User: What is the target, and where is its site?

Advisor: It is an NB-ARC and TPR domain protein from Lasallia pustulata, possibly just one domain of it. The site is mostly helical, with both nonpolar and charged side chains. Every structure and binding effect here is computed rather than measured.

User: The target sequence is: MAEAEAMYRRALEGSEKAWGPEHTSTLDTVDNLGNLYNNQGKMAEAEAMYRRALEGYEKAWGPEHTSTLDTINKLGVLYADQGKMAEAEAMYRRALEGYEKAWGPR

The starting nanobody is: QLQLVESGGGLVQAGGSLRLSCTASGFSYRMGWFRQGPGKEREFVASIDWVRGDTYYADSVKGRFTISRDNAKNTLYLQMNSLKSEDTAVYYCAALRLVVGLPVELEGIYDYWGKGTRVTVSS

Predicted complex (target, then binder):
Amino acid sequence: MAEAEAMYRRALEGSEKAWGPEHTSTLDTVDNLGNLYNNQGKMAEAEAMYRRALEGYEKAWGPEHTSTLDTINKLGVLYADQGKMAEAEAMYRRALEGYEKAWGPR
Amino acid sequence: QLQLVESGGGLVQAGGSLRLSCTASGFSYRMGWFRQGPGKEREFVASIDWVRGDTYYADSVKGRFTISRDNAKNTLYLQMNSLKSEDTAVYYCAALRLVVGLPVELEGIYDYWGKGTRVTVSS
Repeated sequence: MAEAEAMYRRALEGSEKAWGPEHTSTLDTVDNLGNLYNNQGKMAEAEAMYRRALEGYEKAWGPEHTSTLDTINKLGVLYADQGKMAEAEAMYRRALEGYEKAWGPR
Repeated sequence: QLQLVESGGGLVQAGGSLRLSCTASGFSYRMGWFRQGPGKEREFVASIDWVRGDTYYADSVKGRFTISRDNAKNTLYLQMNSLKSEDTAVYYCAALRLVVGLPVELEGIYDYWGKGTRVTVSS
């Protein structure tokens, strides 16, 4: 866990220098840090990373791209864990509607 | 982490009714019921999402069972009417916290499970 965090932080710093803070390769590392913080129970840190990734993915690929929807889905779970019911419902609704357009109702 | 506790199981005569409850320790995107009869694999019974309230039922229980929820109590219900001996099983509550694009009857998508409540339907 600590070795993985150090690795992702070095990758984030390198990607930011090479391509900037909003390049999609940088955002993939931001998303991975979000996953790591979530697995550690660090909810505030995870939320910050997922929000950054979400904003960047929305700008790069739009609100219905799979990367955008996957991040929204993870925010839904994170908000539910925090007891933020209204926010969780909004995220789940966005994710469900977006995935249904991409995959069709099943 | 998320805990699911079923209740309401018991012995009932064929043609009778029984209501199962599942109390959850937290919010979930989708909840459902599965059951495992003697010598059988666990099978899907019903599910409900709480965002839109969409319900899904196995063909074997359509028209006889009704799934519902009380979001204020984090409680899922299964009203079972017109019970048959084939309905004898341990009934499991299951929860899925992430939205997925997979069929809702697949047990492998559900991350959290209760310990089950036994329903026996006598002839």

How are residues identified?

Advisor: Numbering is sequential along each chain, with no antibody scheme. Swapped residues are always the nanobody's, and the residues they touch are the target's.

User: Tyr29 rests against target Tyr92, while Tyr56 has no stable partner. Is the Tyr29→Arg/Tyr56→Ile mutant worth pursuing for binding?

Advisor: No, it is predicted to bind worse than the start, which remains the current lead. The mutant has no reliable placement on the target. A charge beside Tyr92 may be unwelcome, but either swap could be responsible.

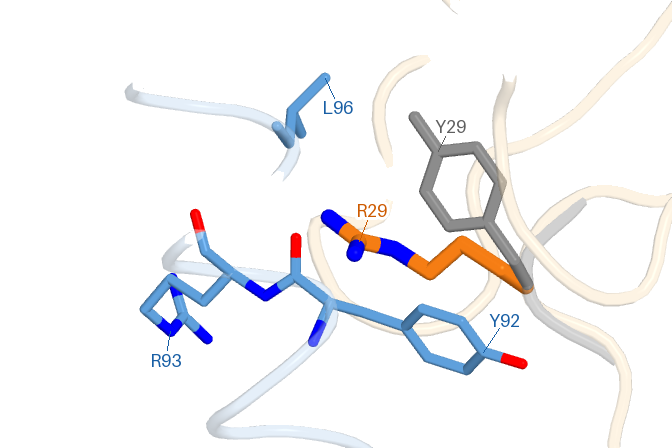
Tyr29→Arg is laid onto the earlier pose near target Tyr92, Arg93 and Leu96, with the old side chain gray, the new one orange and target residues blue. Each close-up shows one of several predicted models, with close polar atoms joined by dashes; the text goes by what most predictions agree on, which may be fewer bonds.

User: Trp50 lies against target Met85 and Glu89, and Val100 grazes Trp103. Will the target be bound less tightly after Trp50→Asn/Val100→Phe?

Advisor: Yes, less tightly, by prediction, and the binding geometry is uncertain. Small, polar asparagine probably cannot cover Met85 as tryptophan does, though the added phenylalanine may also matter.

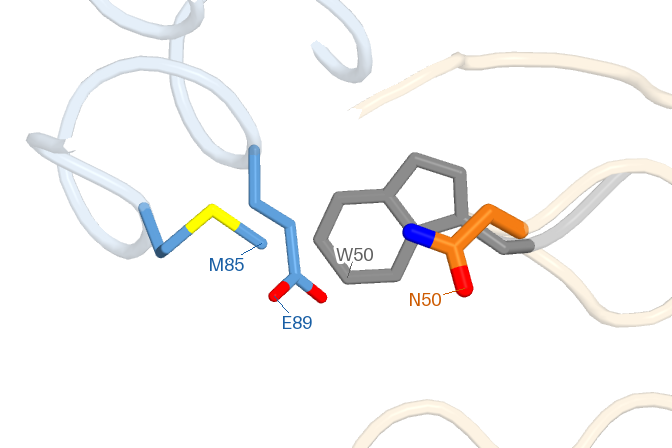
Trp50→Asn is laid onto the earlier pose beside target Met85 and Glu89.

User: Asp49 brushes target Leu96. Arg97 forms a salt bridge with Asp81 and a backbone hydrogen bond to Tyr92. Would Asp49→Phe/Arg97→Leu bind more weakly than the current lead, or more strongly?

Advisor: More weakly, the predictions suggest, with no dependable pose. Leucine cannot pair with Asp81's negative charge, which may explain part of the loss.

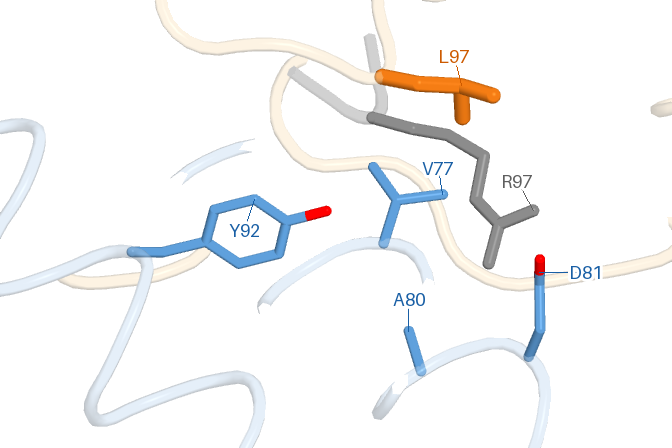
Arg97→Leu is shown with target Val77, Ala80, Asp81 and Tyr92.

User: Val99 makes a backbone hydrogen bond to target Asn73 and nestles among Tyr92, Ala95, Leu96 and Tyr99. Trp50 covers Met85 and Glu89. Should I expect Trp50→Arg/Val99→Asn to boost binding?

Advisor: No, expect a decline. The new contacts are unresolved, but both swaps bring polar groups to largely nonpolar surfaces, where shedding water is probably costly.

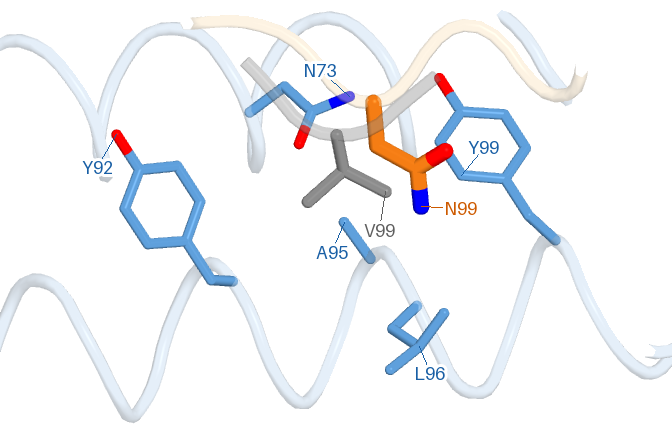
Val99→Asn is shown among target Asn73, Tyr92, Ala95, Leu96 and Tyr99.

User: Val51 touches target Tyr92 and Arg93, with a backbone hydrogen bond to the latter, and Val99 also meets Tyr92. Should I prioritize Val51→Trp/Val99→Asn when choosing binders to make?

Advisor: No, deprioritize it; predicted binding falls. No trustworthy complex emerges. Tryptophan may crowd the helix, and asparagine may again be too polar for valine's niche.

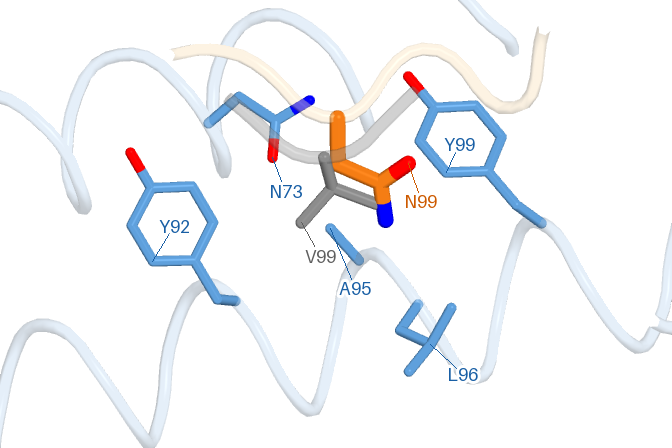
Val99→Asn appears beside target Asn73, Tyr92 and Leu96.

User: Gly101 only skims target Trp103 and Arg106, while Val99 fills that niche. Is Val99→Asn/Gly101→Gln worth pursuing?

Advisor: No, it is expected to bind worse, and its placement is unclear. Every mutant with Asn99 falls behind the start, which casts suspicion on that swap, although it never appears alone.

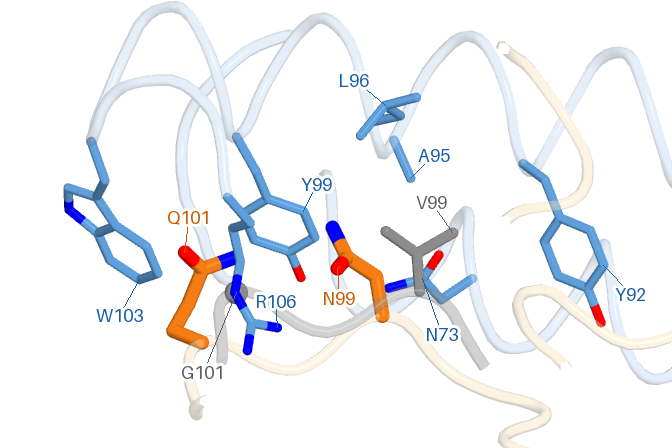
Val99→Asn/Gly101→Gln is shown with target Asn73, Tyr92, Leu96, Trp103 and Arg106.

User: Leu98 sits against target Asn73 and Val77, and Gly101 has only those glancing contacts. Will the target be bound less tightly after Leu98→Trp/Gly101→Leu?

Advisor: No, far more tightly in the predictions, so this becomes the current lead. Trp98 keeps both partners and adds Lys74, Leu101 settles against Tyr99 and Glu100, and nanobody Phe27 picks up Gly83. The larger side chains plausibly bury more surface, though their shares cannot be separated here.

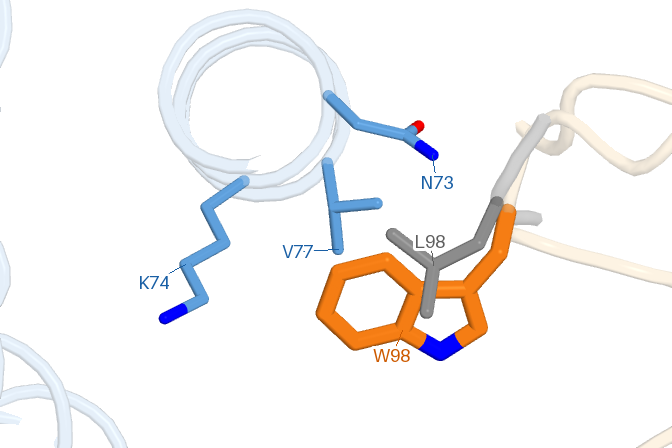
Leu98→Trp is shown against target Asn73, Lys74 and Val77.

User: Phe27 now covers target Ala80, Gly83 and Met85. Arg97 touches Val77 as well as Asp81 and Tyr92. Would Phe27→Leu/Arg97→Tyr be weaker than the current lead, or stronger?

Advisor: Weaker, most likely, as modelled. Leu27 loses Gly83. Tyr97 keeps arginine's partners but replaces the Asp81 salt bridge with a hydrogen bond, which may be a poor substitute for charge pairing.

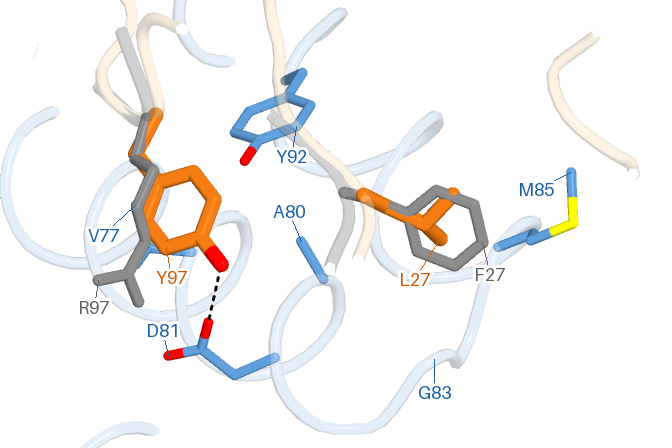
Phe27→Leu/Arg97→Tyr is shown with target Val77, Ala80, Asp81, Gly83, Met85 and Tyr92.

User: Starting again from Phe27 on target Met85 and Arg97 on Asp81, should I expect Phe27→Trp/Arg97→Trp to boost binding?

Advisor: No, expect a steep decline, with no credible pose. Tryptophan cannot form the salt bridge, and two such bulky side chains may not fit around Ala80.

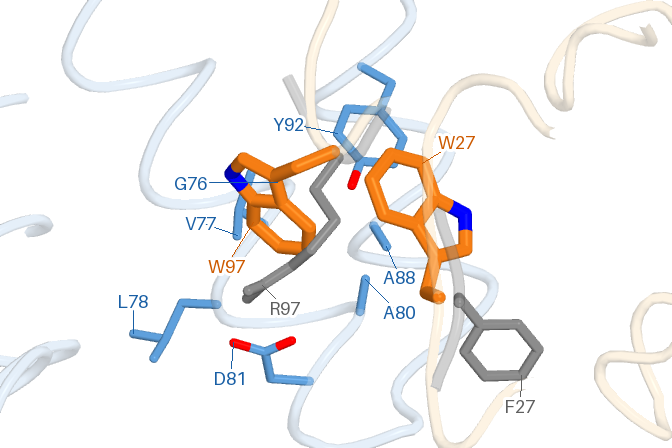
Phe27→Trp/Arg97→Trp is laid onto the earlier pose near target Val77, Ala80, Asp81 and Tyr92.

User: Trp98 spans target Asn73, Lys74 and Val77, and Val99 sits by Tyr92 and Leu96. Should I prioritize Trp98→Met/Val99→Thr?

Advisor: No; computed binding falls sharply, and the contacts cannot be assigned. Threonine is shaped like valine but carries a hydroxyl, so polarity at 99 is a suspect, though methionine could contribute.

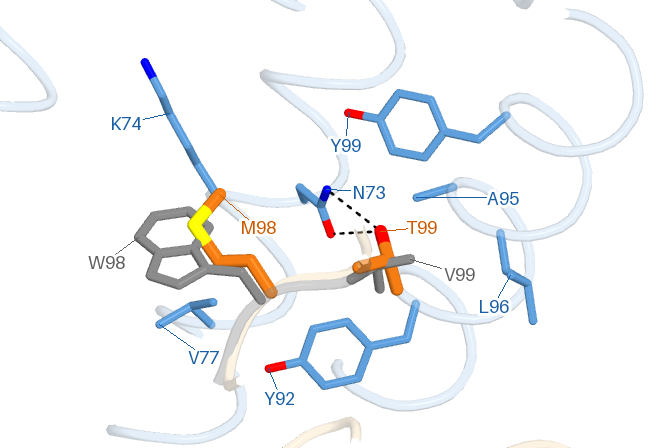
Trp98→Met/Val99→Thr is shown with target Asn73, Lys74, Val77, Tyr92 and Leu96.

User: Tyr29 touches target Tyr92, and Leu101 leans on Tyr99 and Glu100. Is Tyr29→Phe/Leu101→Gly worth pursuing?

Advisor: No, it is predicted to bind worse. Phe29 adds Leu96, but Gly101 exchanges leucine's packing for a backbone hydrogen bond to Trp103. Nanobody Val51 also loses its hydrogen bond to Arg93. The missing leucine side chain probably outweighs the gains.

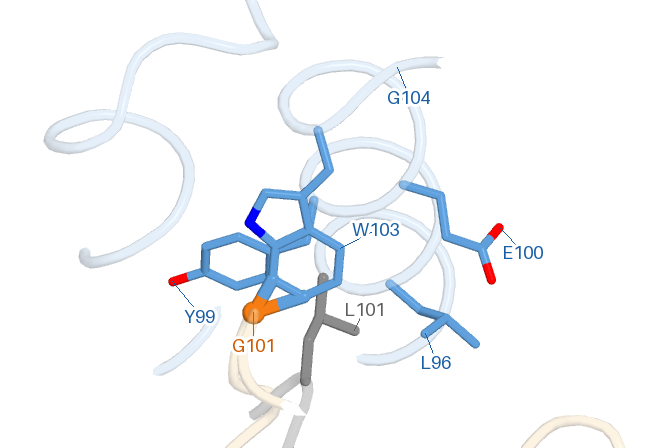
Leu101→Gly is shown near target Tyr99, Glu100 and Trp103.

User: With Phe27 on target Ala80, Gly83 and Met85, and Leu101 on Tyr99 and Glu100, will binding loosen after Phe27→Ala/Leu101→Arg?

Advisor: Yes, it is modelled as much looser. Ala27 still reaches Ala80 and Met85, while Arg101 lies against Trp103 instead of leucine's partners. Reduced nonpolar coverage at both positions is a plausible cause.

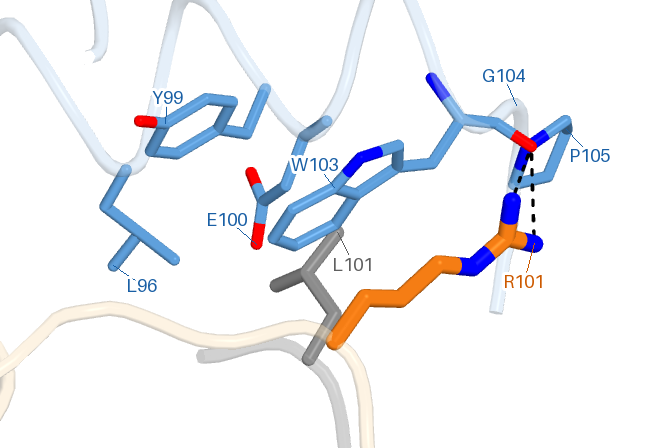
Leu101→Arg is shown near target Tyr99, Glu100 and Trp103.

User: From those same contacts, would Phe27→Lys/Leu101→Asp be weaker than the current lead, or stronger?

Advisor: Far weaker, by prediction, with no settled arrangement. Lysine brings charge to a nonpolar patch, and aspartate may be repelled by target Glu100.

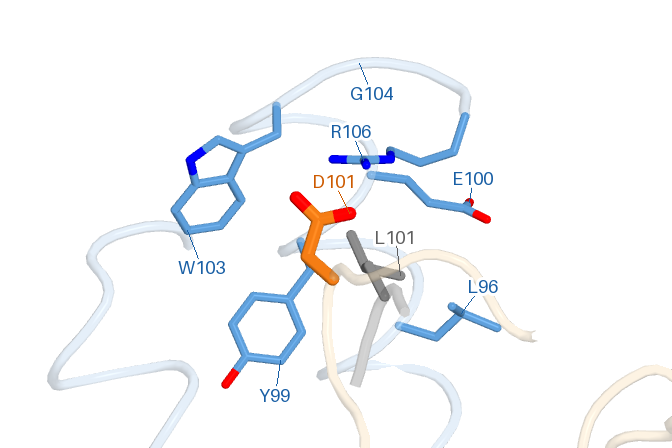
Leu101→Asp is shown with target Leu96, Tyr99, Glu100 and Trp103.

User: Tyr29 meets target Tyr92, and Trp98 covers Asn73, Lys74 and Val77. Should I expect a boost from Tyr29→Phe/Trp98→Met?

Advisor: No, expect about the same binding, so the current lead stays. Phe29 adds Leu96 and Met98 gives up Lys74. Since this pair is tolerated, the earlier losses involving these swaps more likely come from their companions, Leu101→Gly and Val99→Thr.

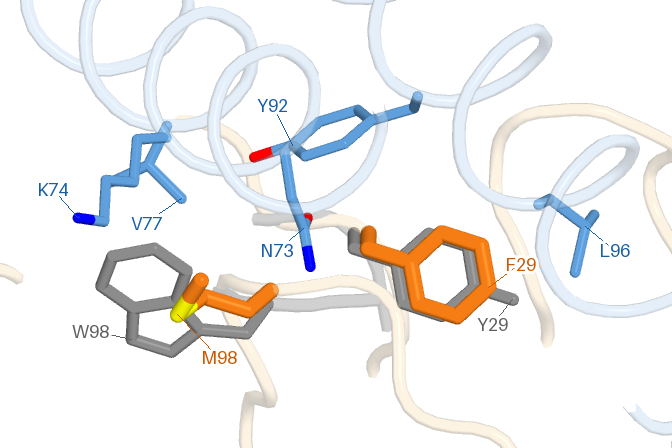
Tyr29→Phe/Trp98→Met is shown with target Asn73, Lys74, Val77, Tyr92 and Leu96.

User: Tyr29 still rests on target Tyr92, and Val100 has no consistent contact. Should I prioritize Tyr29→Ala/Val100→Thr?

Advisor: Yes, prioritize it; predicted binding rises, making it the current lead. Ala29 keeps Tyr92, and Thr100 brushes Leu96. Elsewhere in the nanobody, Phe27 trades Gly83 for Tyr92, Trp50 loses Ala88, Trp98 loses Lys74, and Arg52 nears the like-charged Arg93. A smaller residue at 29 may let Phe27 settle against Tyr92, but the contacts do not clearly explain the gain.

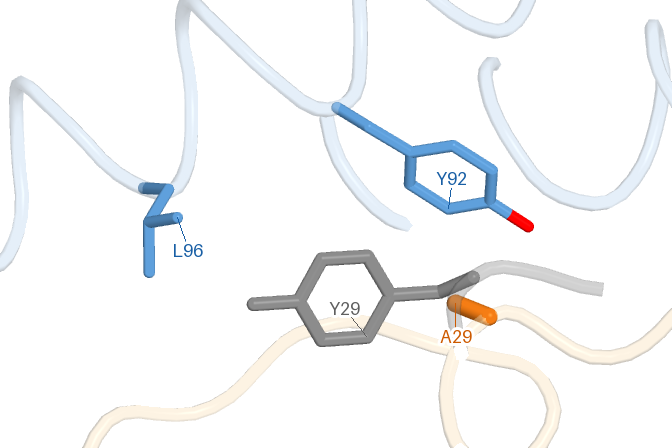
Tyr29→Ala is shown beside target Tyr92 and Leu96.

User: Trp98 now touches target Asn73 and Val77, while Val104 has no lasting partner. Is Trp98→Glu/Val104→Pro worth pursuing?

Advisor: Yes, it is predicted to bind better and becomes the current lead. Glu98 touches only Asn73 and Pro104 makes no stable contact, so packing does not account for this. Proline might stiffen the loop, or glutamate might be attracted to nearby target Lys74, though no salt bridge appears.

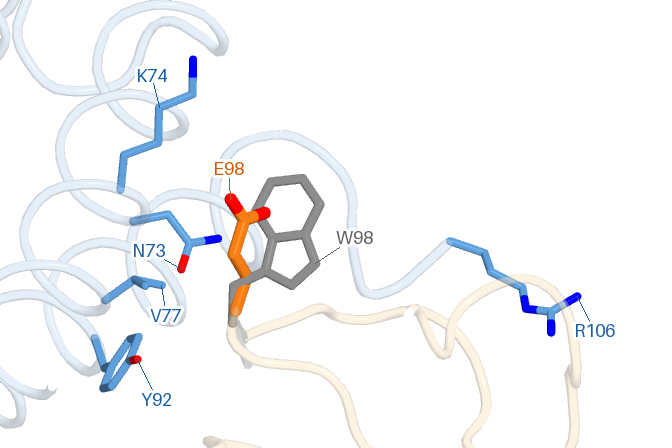
Trp98→Glu is shown near target Asn73, Lys74 and Val77.

User: Phe27 lies on target Ala80, Met85 and Tyr92, and Val51 on Tyr92, Arg93 and Leu96. Will the target be bound less tightly after Phe27→Met/Val51→Phe?

Advisor: Yes, less tightly, as computed. Phe51 gains Glu89, but both new residues lose Tyr92, as does nanobody Ala29, and nanobody Trp50 leaves Met85. Loosening the cluster around Tyr92 is the likely cost.

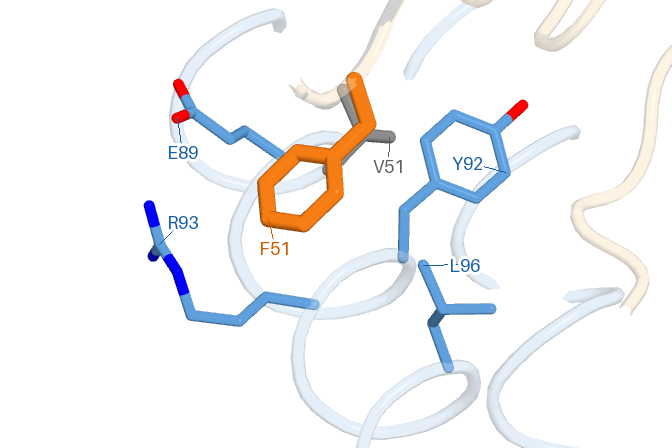
Val51→Phe is shown with target Glu89, Tyr92, Arg93 and Leu96.

User: Arg97 pairs with target Asp81 and touches Val77 and Tyr92, while Leu101 covers Tyr99 and Glu100. Would Arg97→Ile/Leu101→Tyr be weaker than the current lead, or stronger?

Advisor: Much weaker, the predictions indicate. Ile97 keeps Val77 and the backbone hydrogen bond to Tyr92 but loses the salt bridge, and Tyr101 trades Glu100 for Trp103. The lost charge pair fits the other results at 97, although tyrosine may share the blame.

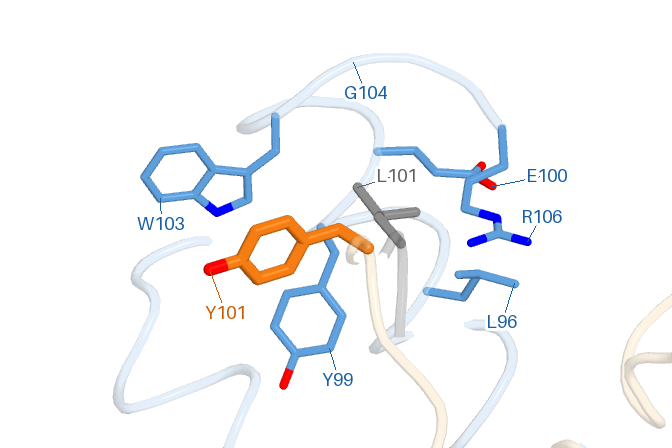
Leu101→Tyr is shown near target Tyr99, Glu100 and Trp103.

User: Which design ranks highest overall?

Advisor: The one differing from the start by Tyr29→Ala/Leu98→Glu/Val100→Thr/Gly101→Leu/Val104→Pro. Its predicted binding is far better than the start's, and its interface is modelled with confidence. Its sequence is: QLQLVESGGGLVQAGGSLRLSCTASGFSARMGWFRQGPGKEREFVASIDWVRGDTYYADSVKGRFTISRDNAKNTLYLQMNSLKSEDTAVYYCAALREVTLLPPELEGIYDYWGKGTRVTVSS

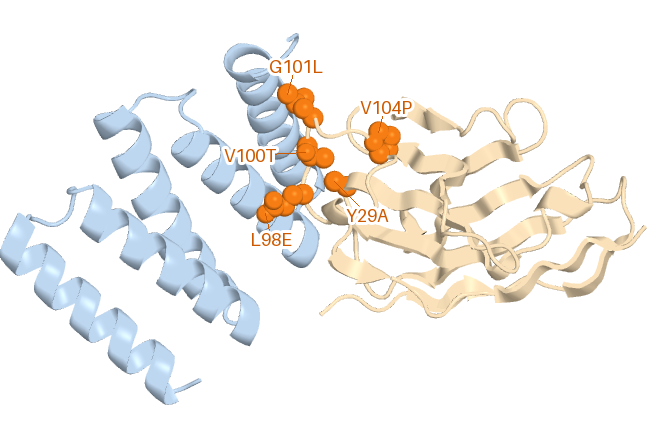
The whole complex shows the target in pale blue and the nanobody in pale orange, with side chains that differ from the start as orange spheres.

User: What does this target want from a binder?

Advisor: The predictions favor nonpolar packing around target Tyr92, flanked by salt bridges. Aromatic Phe27 and Trp50 on the nanobody cover target Met85 and Tyr92, while compact Val51 and Val99 fit against Tyr92 and Leu96, with Val99 also making a backbone hydrogen bond to Asn73. A medium-sized aliphatic residue, Leu101, suits target Tyr99 and Glu100. Nanobody Arg97 pairs with Asp81, and Arg52, which is never varied, pairs with Glu100.

There is more freedom at nanobody position 29, where alanine suffices, and at 98, where tryptophan, methionine and glutamate all appear in well-ranked designs. Thr100 and Pro104 accompany gains without a clear contact role.

Because the swaps come in pairs, single-position lessons are inferences. Still, the predictions argue against polar residues at nanobody positions 50 and 99, bulky rings at 51, removing the positive charge at 97, and replacing Phe27 or Leu101, especially with a charged side chain.